# Reading a minibinder interface, one side chain at a time

Our target was the ribosomal subunit interface protein from Bacteroidales.

Target sequence: MEIRLKALKFDASEKLAAFVEKKVARLAKFFDGVAQEAEVSLEDCKEGKKAKIQIGIPGDTLIIERVADTFENAVTACVDAMKEKMTRAKERKYDK

Starting minibinder: PSPAERRKRAMLRERAIELMRRIMRRKGVPDPEEKIAGYLKNFDKMTLEDAELLVAILDDLVQ

Here is the predicted structure of the unmutated complex.
Amino acid sequence: MEIRLKALKFDASEKLAAFVEKKVARLAKFFDGVAQEAEVSLEDCKEGKKAKIQIGIPGDTLIIERVADTFENAVTACVDAMKEKMTRAKERKYDK
Amino acid sequence: PSPAERRKRAMLRERAIELMRRIMRRKGVPDPEEKIAGYLKNFDKMTLEDAELLVAILDDLVQ
Repeated sequence: MEIRLKALKFDASEKLAAFVEKKVARLAKFFDGVAQEAEVSLEDCKEGKKAKIQIGIPGDTLIIERVADTFENAVTACVDAMKEKMTRAKERKYDK
Repeated sequence: PSPAERRKRAMLRERAIELMRRIMRRKGVPDPEEKIAGYLKNFDKMTLEDAELLVAILDDLVQ
């Protein structure tokens, strides 16, 4: 899974970029070769630090967006939500 | 591949087409059959396990 990071109107530090790459790479294990790319968009908004993760799959695009007090926390929230969605889908497949 | 594996792949393919069609209709996509054909090229290259996972994900998205 290819990962692209977009920092909107600011430059992400090397530490932030590495954090994002590490966290999103963990999603690759859940997608198991189904997803071809992921795009992470970061934006400093009035309501807080916003992260959006978009993952392209055959047939749809999965989108999760979260706002938190830091970009790291917003990205973590997006990753956790995406993992839960995938876990739920896998459980439905194997349980039925 | 075994005959059982071919049947399962064919069933998954038909299910994926149905699910993709439902998603595209919900989003208002015109002429979904051309887009579905494009996505099926990716589907047909997948392992059986990946195809099963994709169908499970699409099924969850339709809900």

Every structure and outcome here was computed, and none was confirmed by experiment.

## Round 1: L53I

We began with L53I, in the binder's third helix, where leucine rested against the target's Val34 and Lys90. The mutation made predicted binding far weaker. No reliable bound arrangement emerged, and we kept the starting design. Both side chains are greasy and equal in size, so shape probably mattered: isoleucine branches right beside the backbone.

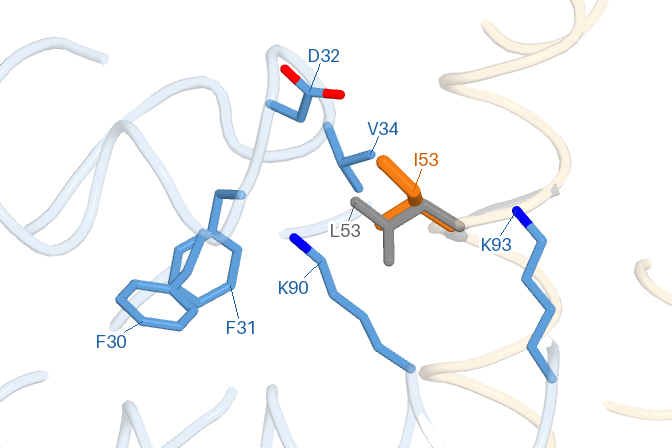
L53I laid onto the earlier pose, with the old side chain gray, the new one orange, and target residues, including Val34 and Lys90, blue. Each close-up shows one of several predicted models, with close polar atoms joined by dashes; the text counts only contacts that most of the models share.

## Round 2: E52D

Next door, E52D shortened a glutamate that lay against the target's Lys93 in a salt bridge. With it, the binder was expected to bind about as tightly, so we left it behind. Aspartate still touched Lys93 but lost the bridge. New contacts elsewhere, including a bridge from binder Asp59 to target Arg92, may have compensated.

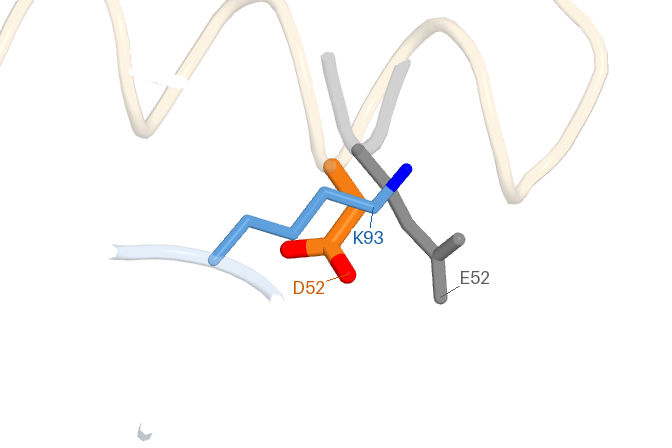
E52D beside target Lys93.

## Round 3: I57V

Further along that helix, I57V trimmed an isoleucine nestled against the target's Leu62 and Met86. In this binder, it severely impaired predicted binding and was dropped. The variant could not be placed with confidence; perhaps valine was too short to fill this hydrophobic patch.

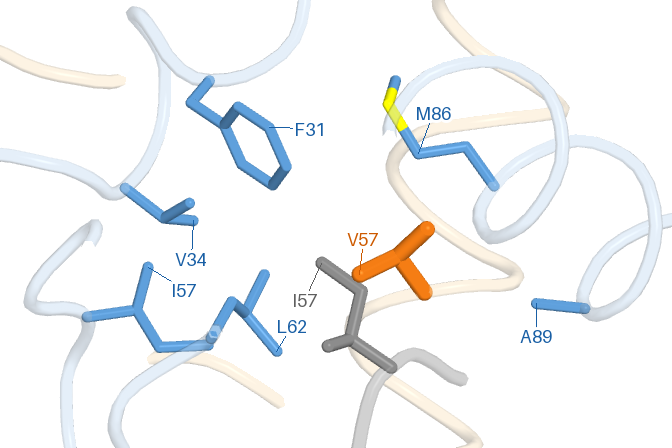
I57V among target Phe31, Leu62 and Met86.

## Round 4: L61Q

Near the helix's end, L61Q replaced a leucine touching the target's Asp60 and Leu62. When it was applied, predicted binding went up sharply, giving us a new running best.

Glutamine stayed against Leu62 and hydrogen-bonded to target Asp60 and Lys85. Elsewhere, binder Ile57 reached target Phe31, and binder Asp50 reached target Gly33. Why the gain? Plausibly, the amide gave those charged neighbors a partner that leucine could never be.

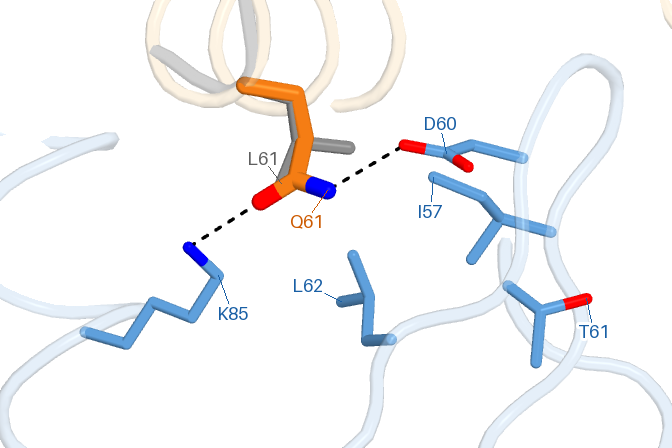
L61Q with target Asp60, Leu62 and Lys85.

## Round 5: E52D

On this new background we revisited E52D, where the glutamate now had no stable target contact. Introducing it left predicted affinity essentially unchanged, and glutamate stayed. Aspartate did form a salt bridge with target Lys93, suggesting that this pairing was worth little, whether made or broken.

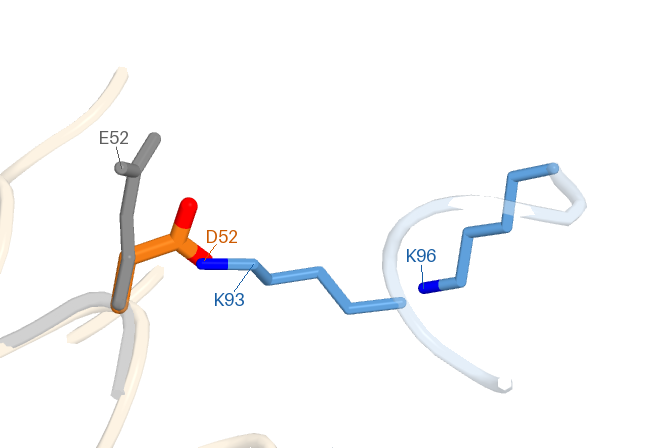
E52D near target Lys93 and Lys96.

## Round 6: I57F

I57F put an aromatic ring where the binder's isoleucine met the target's Phe31, Ile57, Leu62 and Met86. The effect on the modelled hold? Far looser, so we kept isoleucine. There was no trustworthy complex to inspect, but with valine also faring badly, the site seemed to require a close fit.

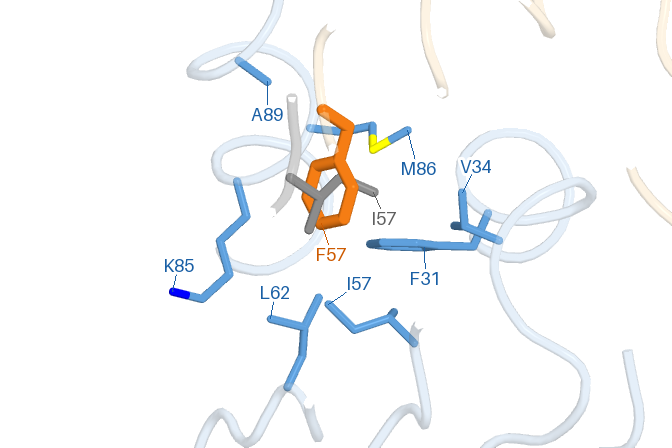
I57F among target Phe31, Ile57, Leu62 and Met86.

## Round 7: Q63H

At the binder's tail, Q63H changed a glutamine that leaned on target Arg92. This made predicted binding weaker and was set aside. Histidine only grazed the arginine, perhaps because a rigid ring could not follow it as a flexible chain could.

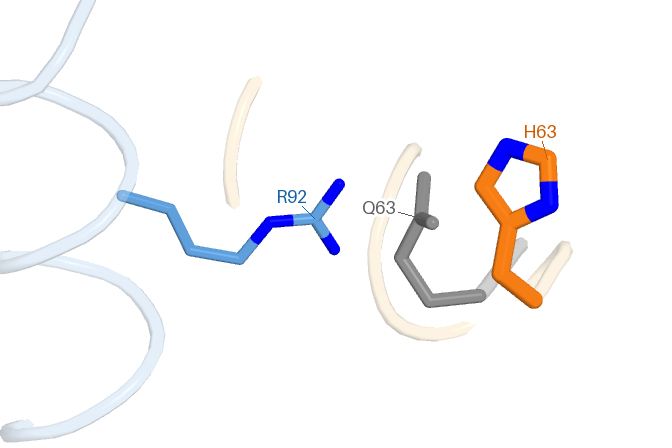
Q63H beside target Arg92.

## Round 8: D50Q

Early in the third helix, D50Q replaced an aspartate that touched target Gly33 and sat near the likewise negative Asp32. With it, the binder was expected to bind more tightly, and it joined L61Q in the running best.

Glutamine hydrogen-bonded to the backbone of target Asp32 and settled against Val34. Relief of charge repulsion and the new contacts probably both helped, though this mutation could not separate them.

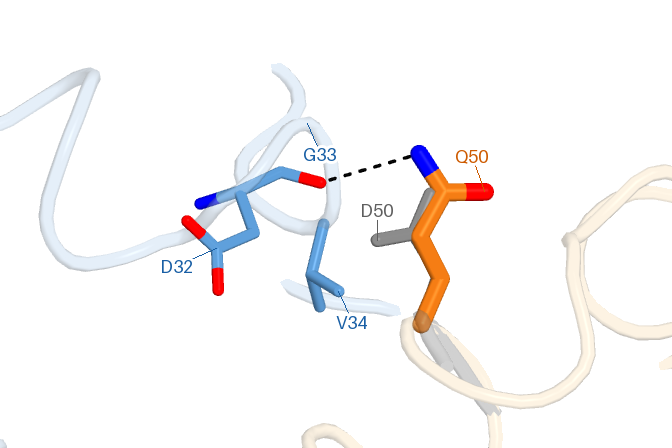
D50Q with target Asp32, Gly33 and Val34.

## Round 9: M46W

In the binder loop before that helix, M46W enlarged a methionine lying on target Val34 and Pro58. It impaired predicted binding, and methionine stayed. Tryptophan retained only Pro58, while binder Leu54 lost target Ile57 and binder Leu58 lost target Gly59. The bulky ring may have nudged its neighbors off the surface.

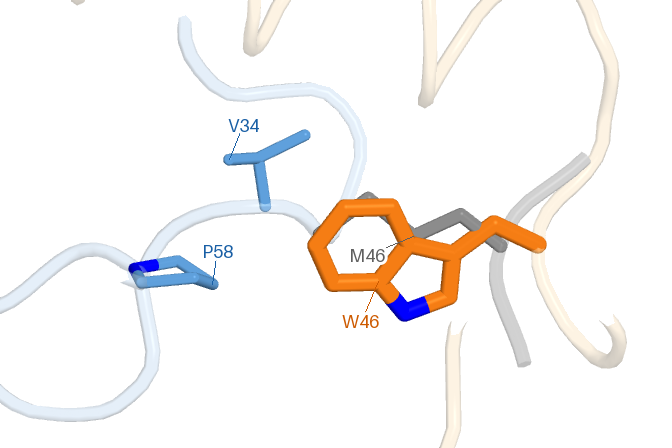
M46W near target Val34 and Pro58.

## Round 10: L54M

Back in the third helix, L54M exchanged a leucine seated on target Val34, Ile57 and Pro58. Predicted binding went down steeply, so the running best stood. Methionine lost target Ile57, which binder Leu58 picked up, and binder Met20 slipped off Pro58. Leucine's compact fork apparently fitted better than an unbranched chain.

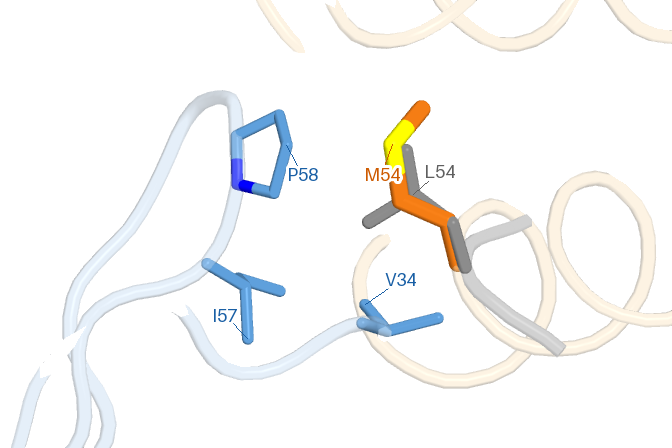
L54M with target Val34, Ile57 and Pro58.

## Round 11: I57D

I57D brought a charge to the binder position facing target Phe31, Ile57, Leu62 and Met86. Introducing it greatly decreased predicted affinity, and we discarded it. No dependable binding geometry was found. Aspartate is short and costly to pull from water, probably a double penalty among oily neighbors.

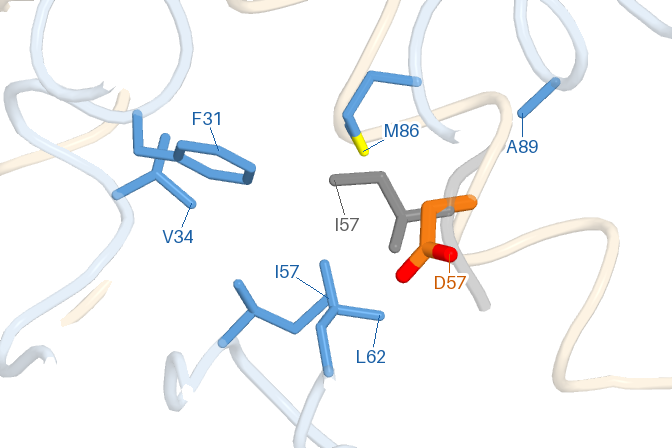
I57D among target Phe31, Ile57, Leu62 and Met86.

## Round 12: M20Q

Over in the first helix, M20Q altered a methionine covering target Pro58 and Gly59. And the modelled grip? Looser, so methionine remained. Glutamine kept Gly59 and hydrogen-bonded to the backbone of Pro58, but no longer nestled against that proline. The new bond presumably failed to repay the lost nonpolar contact.

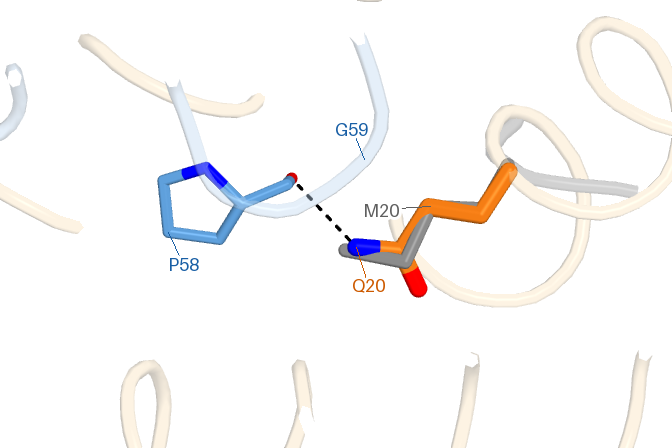
M20Q beside target Pro58 and Gly59.

## Round 13: L53N

L53N took us back to binder Leu53, which by now touched target Phe31, Asp32, Val34, Met86 and Lys90. The mutation made computed binding weaker and was not kept. Asparagine merely brushed Val34. Binder Met46 and Gln50 lost Val34, and Gln50 traded its backbone hydrogen bond for contact with target Gly33. A smaller, polar residue seemed to unsettle the neighborhood.

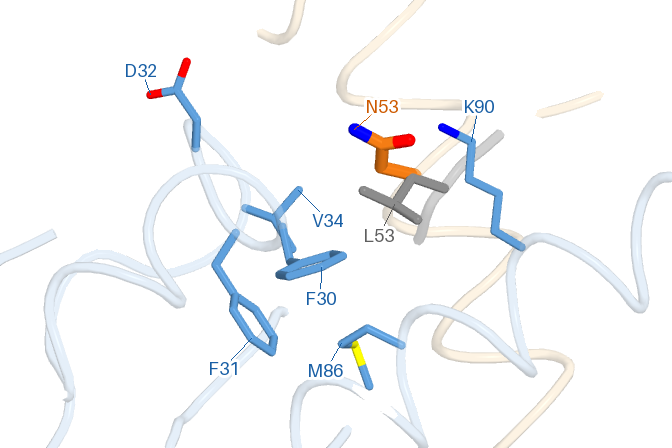
L53N among target Phe31, Val34, Met86 and Lys90.

## Round 14: D60E

D60E lengthened the binder's own Asp60, a third-helix residue salt-bridged to target Lys85, Arg88 and Arg92. With it, the binder was expected to bind far less tightly, and we retained aspartate. Glutamate touched target Ala89 and bridged only to Arg92, while binder Asp59 lost its bridge to that arginine. The charge was the same, so its placement likely made the difference.

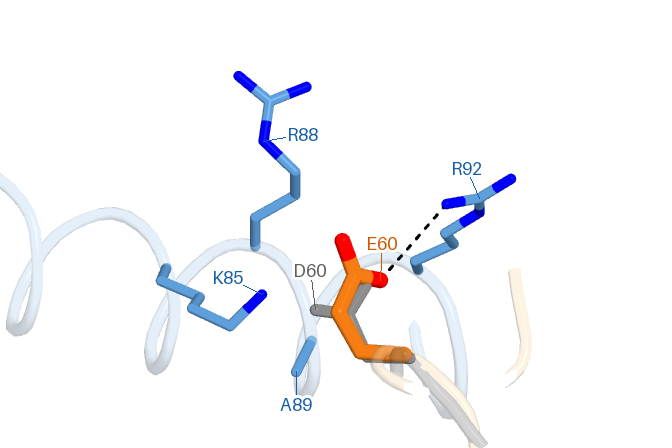
D60E with target Lys85, Arg88, Ala89 and Arg92.

## Round 15: L53M

L53M substituted another hydrophobic residue for the leucine spanning target Phe31, Asp32, Val34, Met86 and Lys90. In our binder, it impaired modelled binding, and leucine stayed. Methionine reached only Val34 and Lys90. Taken with isoleucine and asparagine, this suggested that the site selected for leucine's shape.

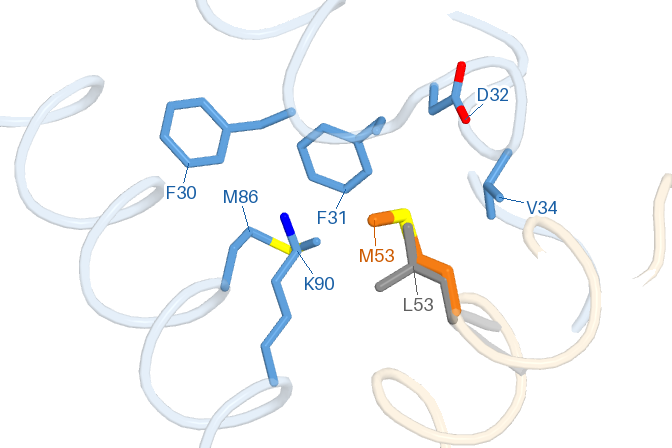
L53M among target Phe31, Val34, Met86 and Lys90.

## Round 16: Q61Y

Q61Y replaced the glutamine that hydrogen-bonded to target Asp60 and Lys85 and touched Leu62. Once it was applied, predicted binding fell dramatically, so we kept glutamine. The binder's placement became uncertain. Tyrosine can hydrogen-bond too, but its large ring probably could not present the hydroxyl where the amide had been.

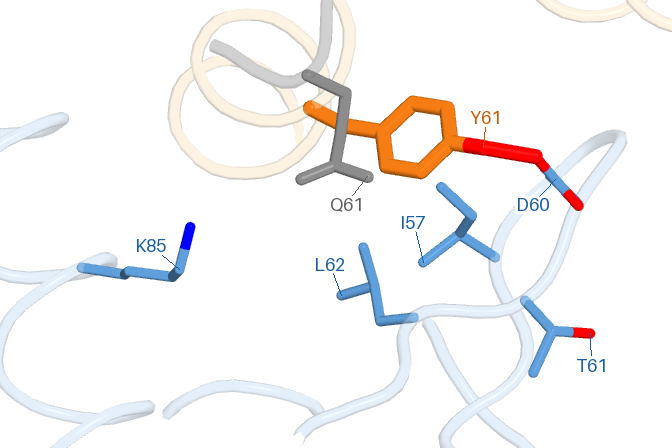
Q61Y with target Asp60, Leu62 and Lys85.

## Round 17: Y39I

In the second helix, Y39I removed a ring resting on target Pro58 and Gly59. Introducing it left predicted affinity about the same, and it was not carried forward. Isoleucine kept only Pro58; binder Met20 lost that proline, and binder Met46 lost both it and Val34. The contacts did not explain why this cost so little.

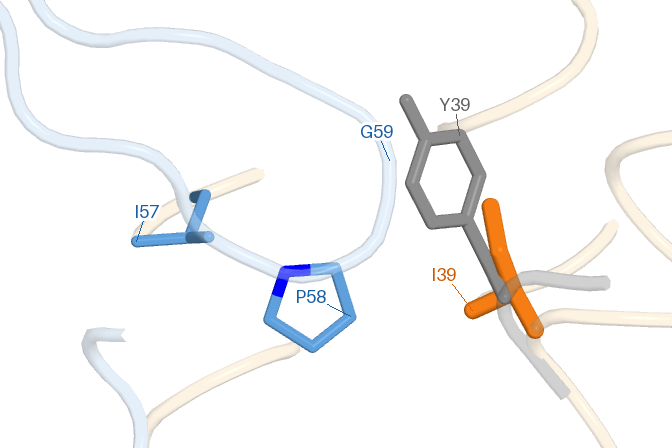
Y39I near target Ile57, Pro58 and Gly59.

## Round 18: N42I

One turn along, N42I changed an asparagine that only skimmed target Gln36 and Pro58. The effect on the predicted hold? Tighter, and the mutation entered the running best. Isoleucine sat firmly against both residues, plausibly extending the nonpolar cover around the proline.

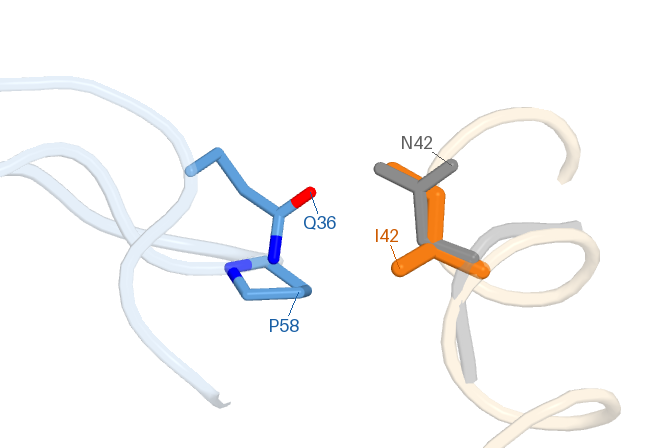
N42I beside target Gln36 and Pro58.

## Round 19: L53M

With Ile42 in place, L53M again replaced the leucine contacting target Phe31, Asp32, Val34, Met86 and Lys90. It made predicted binding weaker and was dropped. Methionine once more held only Val34 and Lys90, so the apparent preference for leucine's shape persisted.

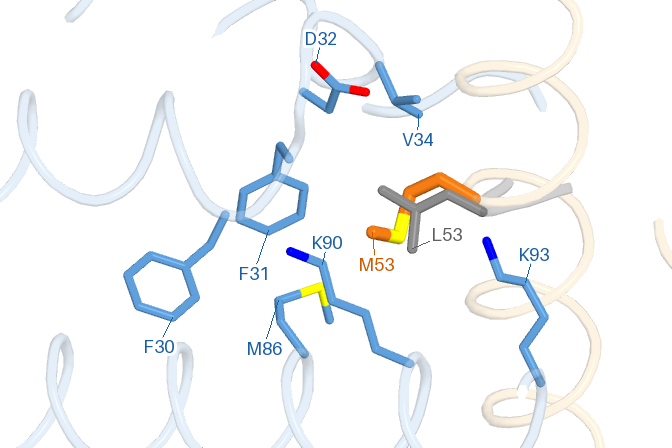
L53M with target Phe31, Val34, Met86 and Lys90.

## The best design and what the predictions favored

The best design overall carried N42I, D50Q and L61Q. It had a confidently modelled interface and was predicted to bind far better than the start.

Final sequence: PSPAERRKRAMLRERAIELMRRIMRRKGVPDPEEKIAGYLKIFDKMTLEQAELLVAILDDQVQ

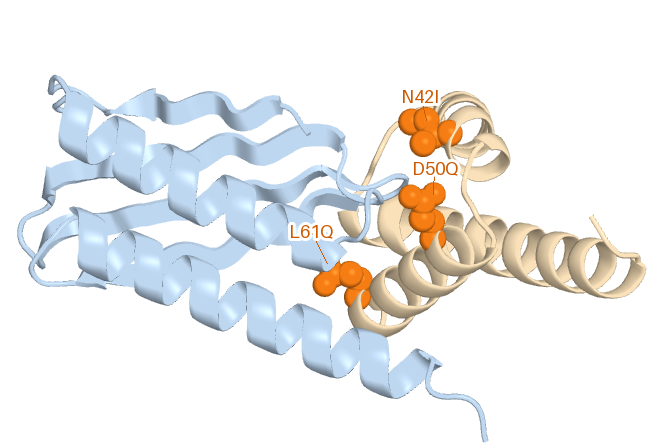
The whole final complex, with the target pale blue, the binder pale orange, and the side chains that differ from the start as orange spheres.

So what did this target want? First, the predictions favored closely fitted hydrophobic residues on the binder's third helix: Leu53, Leu54 and Ile57, facing the target's patch around Val34 and Met86. Every replacement tried there fared worse, even conservative ones.

Second, they favored nonpolar cover around target Pro58, from binder Met20, Ile42 and Met46. Third, they favored well-placed polar groups: a neutral Gln50 beside target Asp32, a short acidic Asp60 near target Lys85, and Gln61 bonding to target Asp60 and Lys85.

Binder positions 39 and 52 tolerated the mutations tried. The things to avoid, by these predictions, were large rings at 46, 57 and 61, histidine at 63, glutamine at 20, negative charge at 50 or 57, and a longer acid at 60.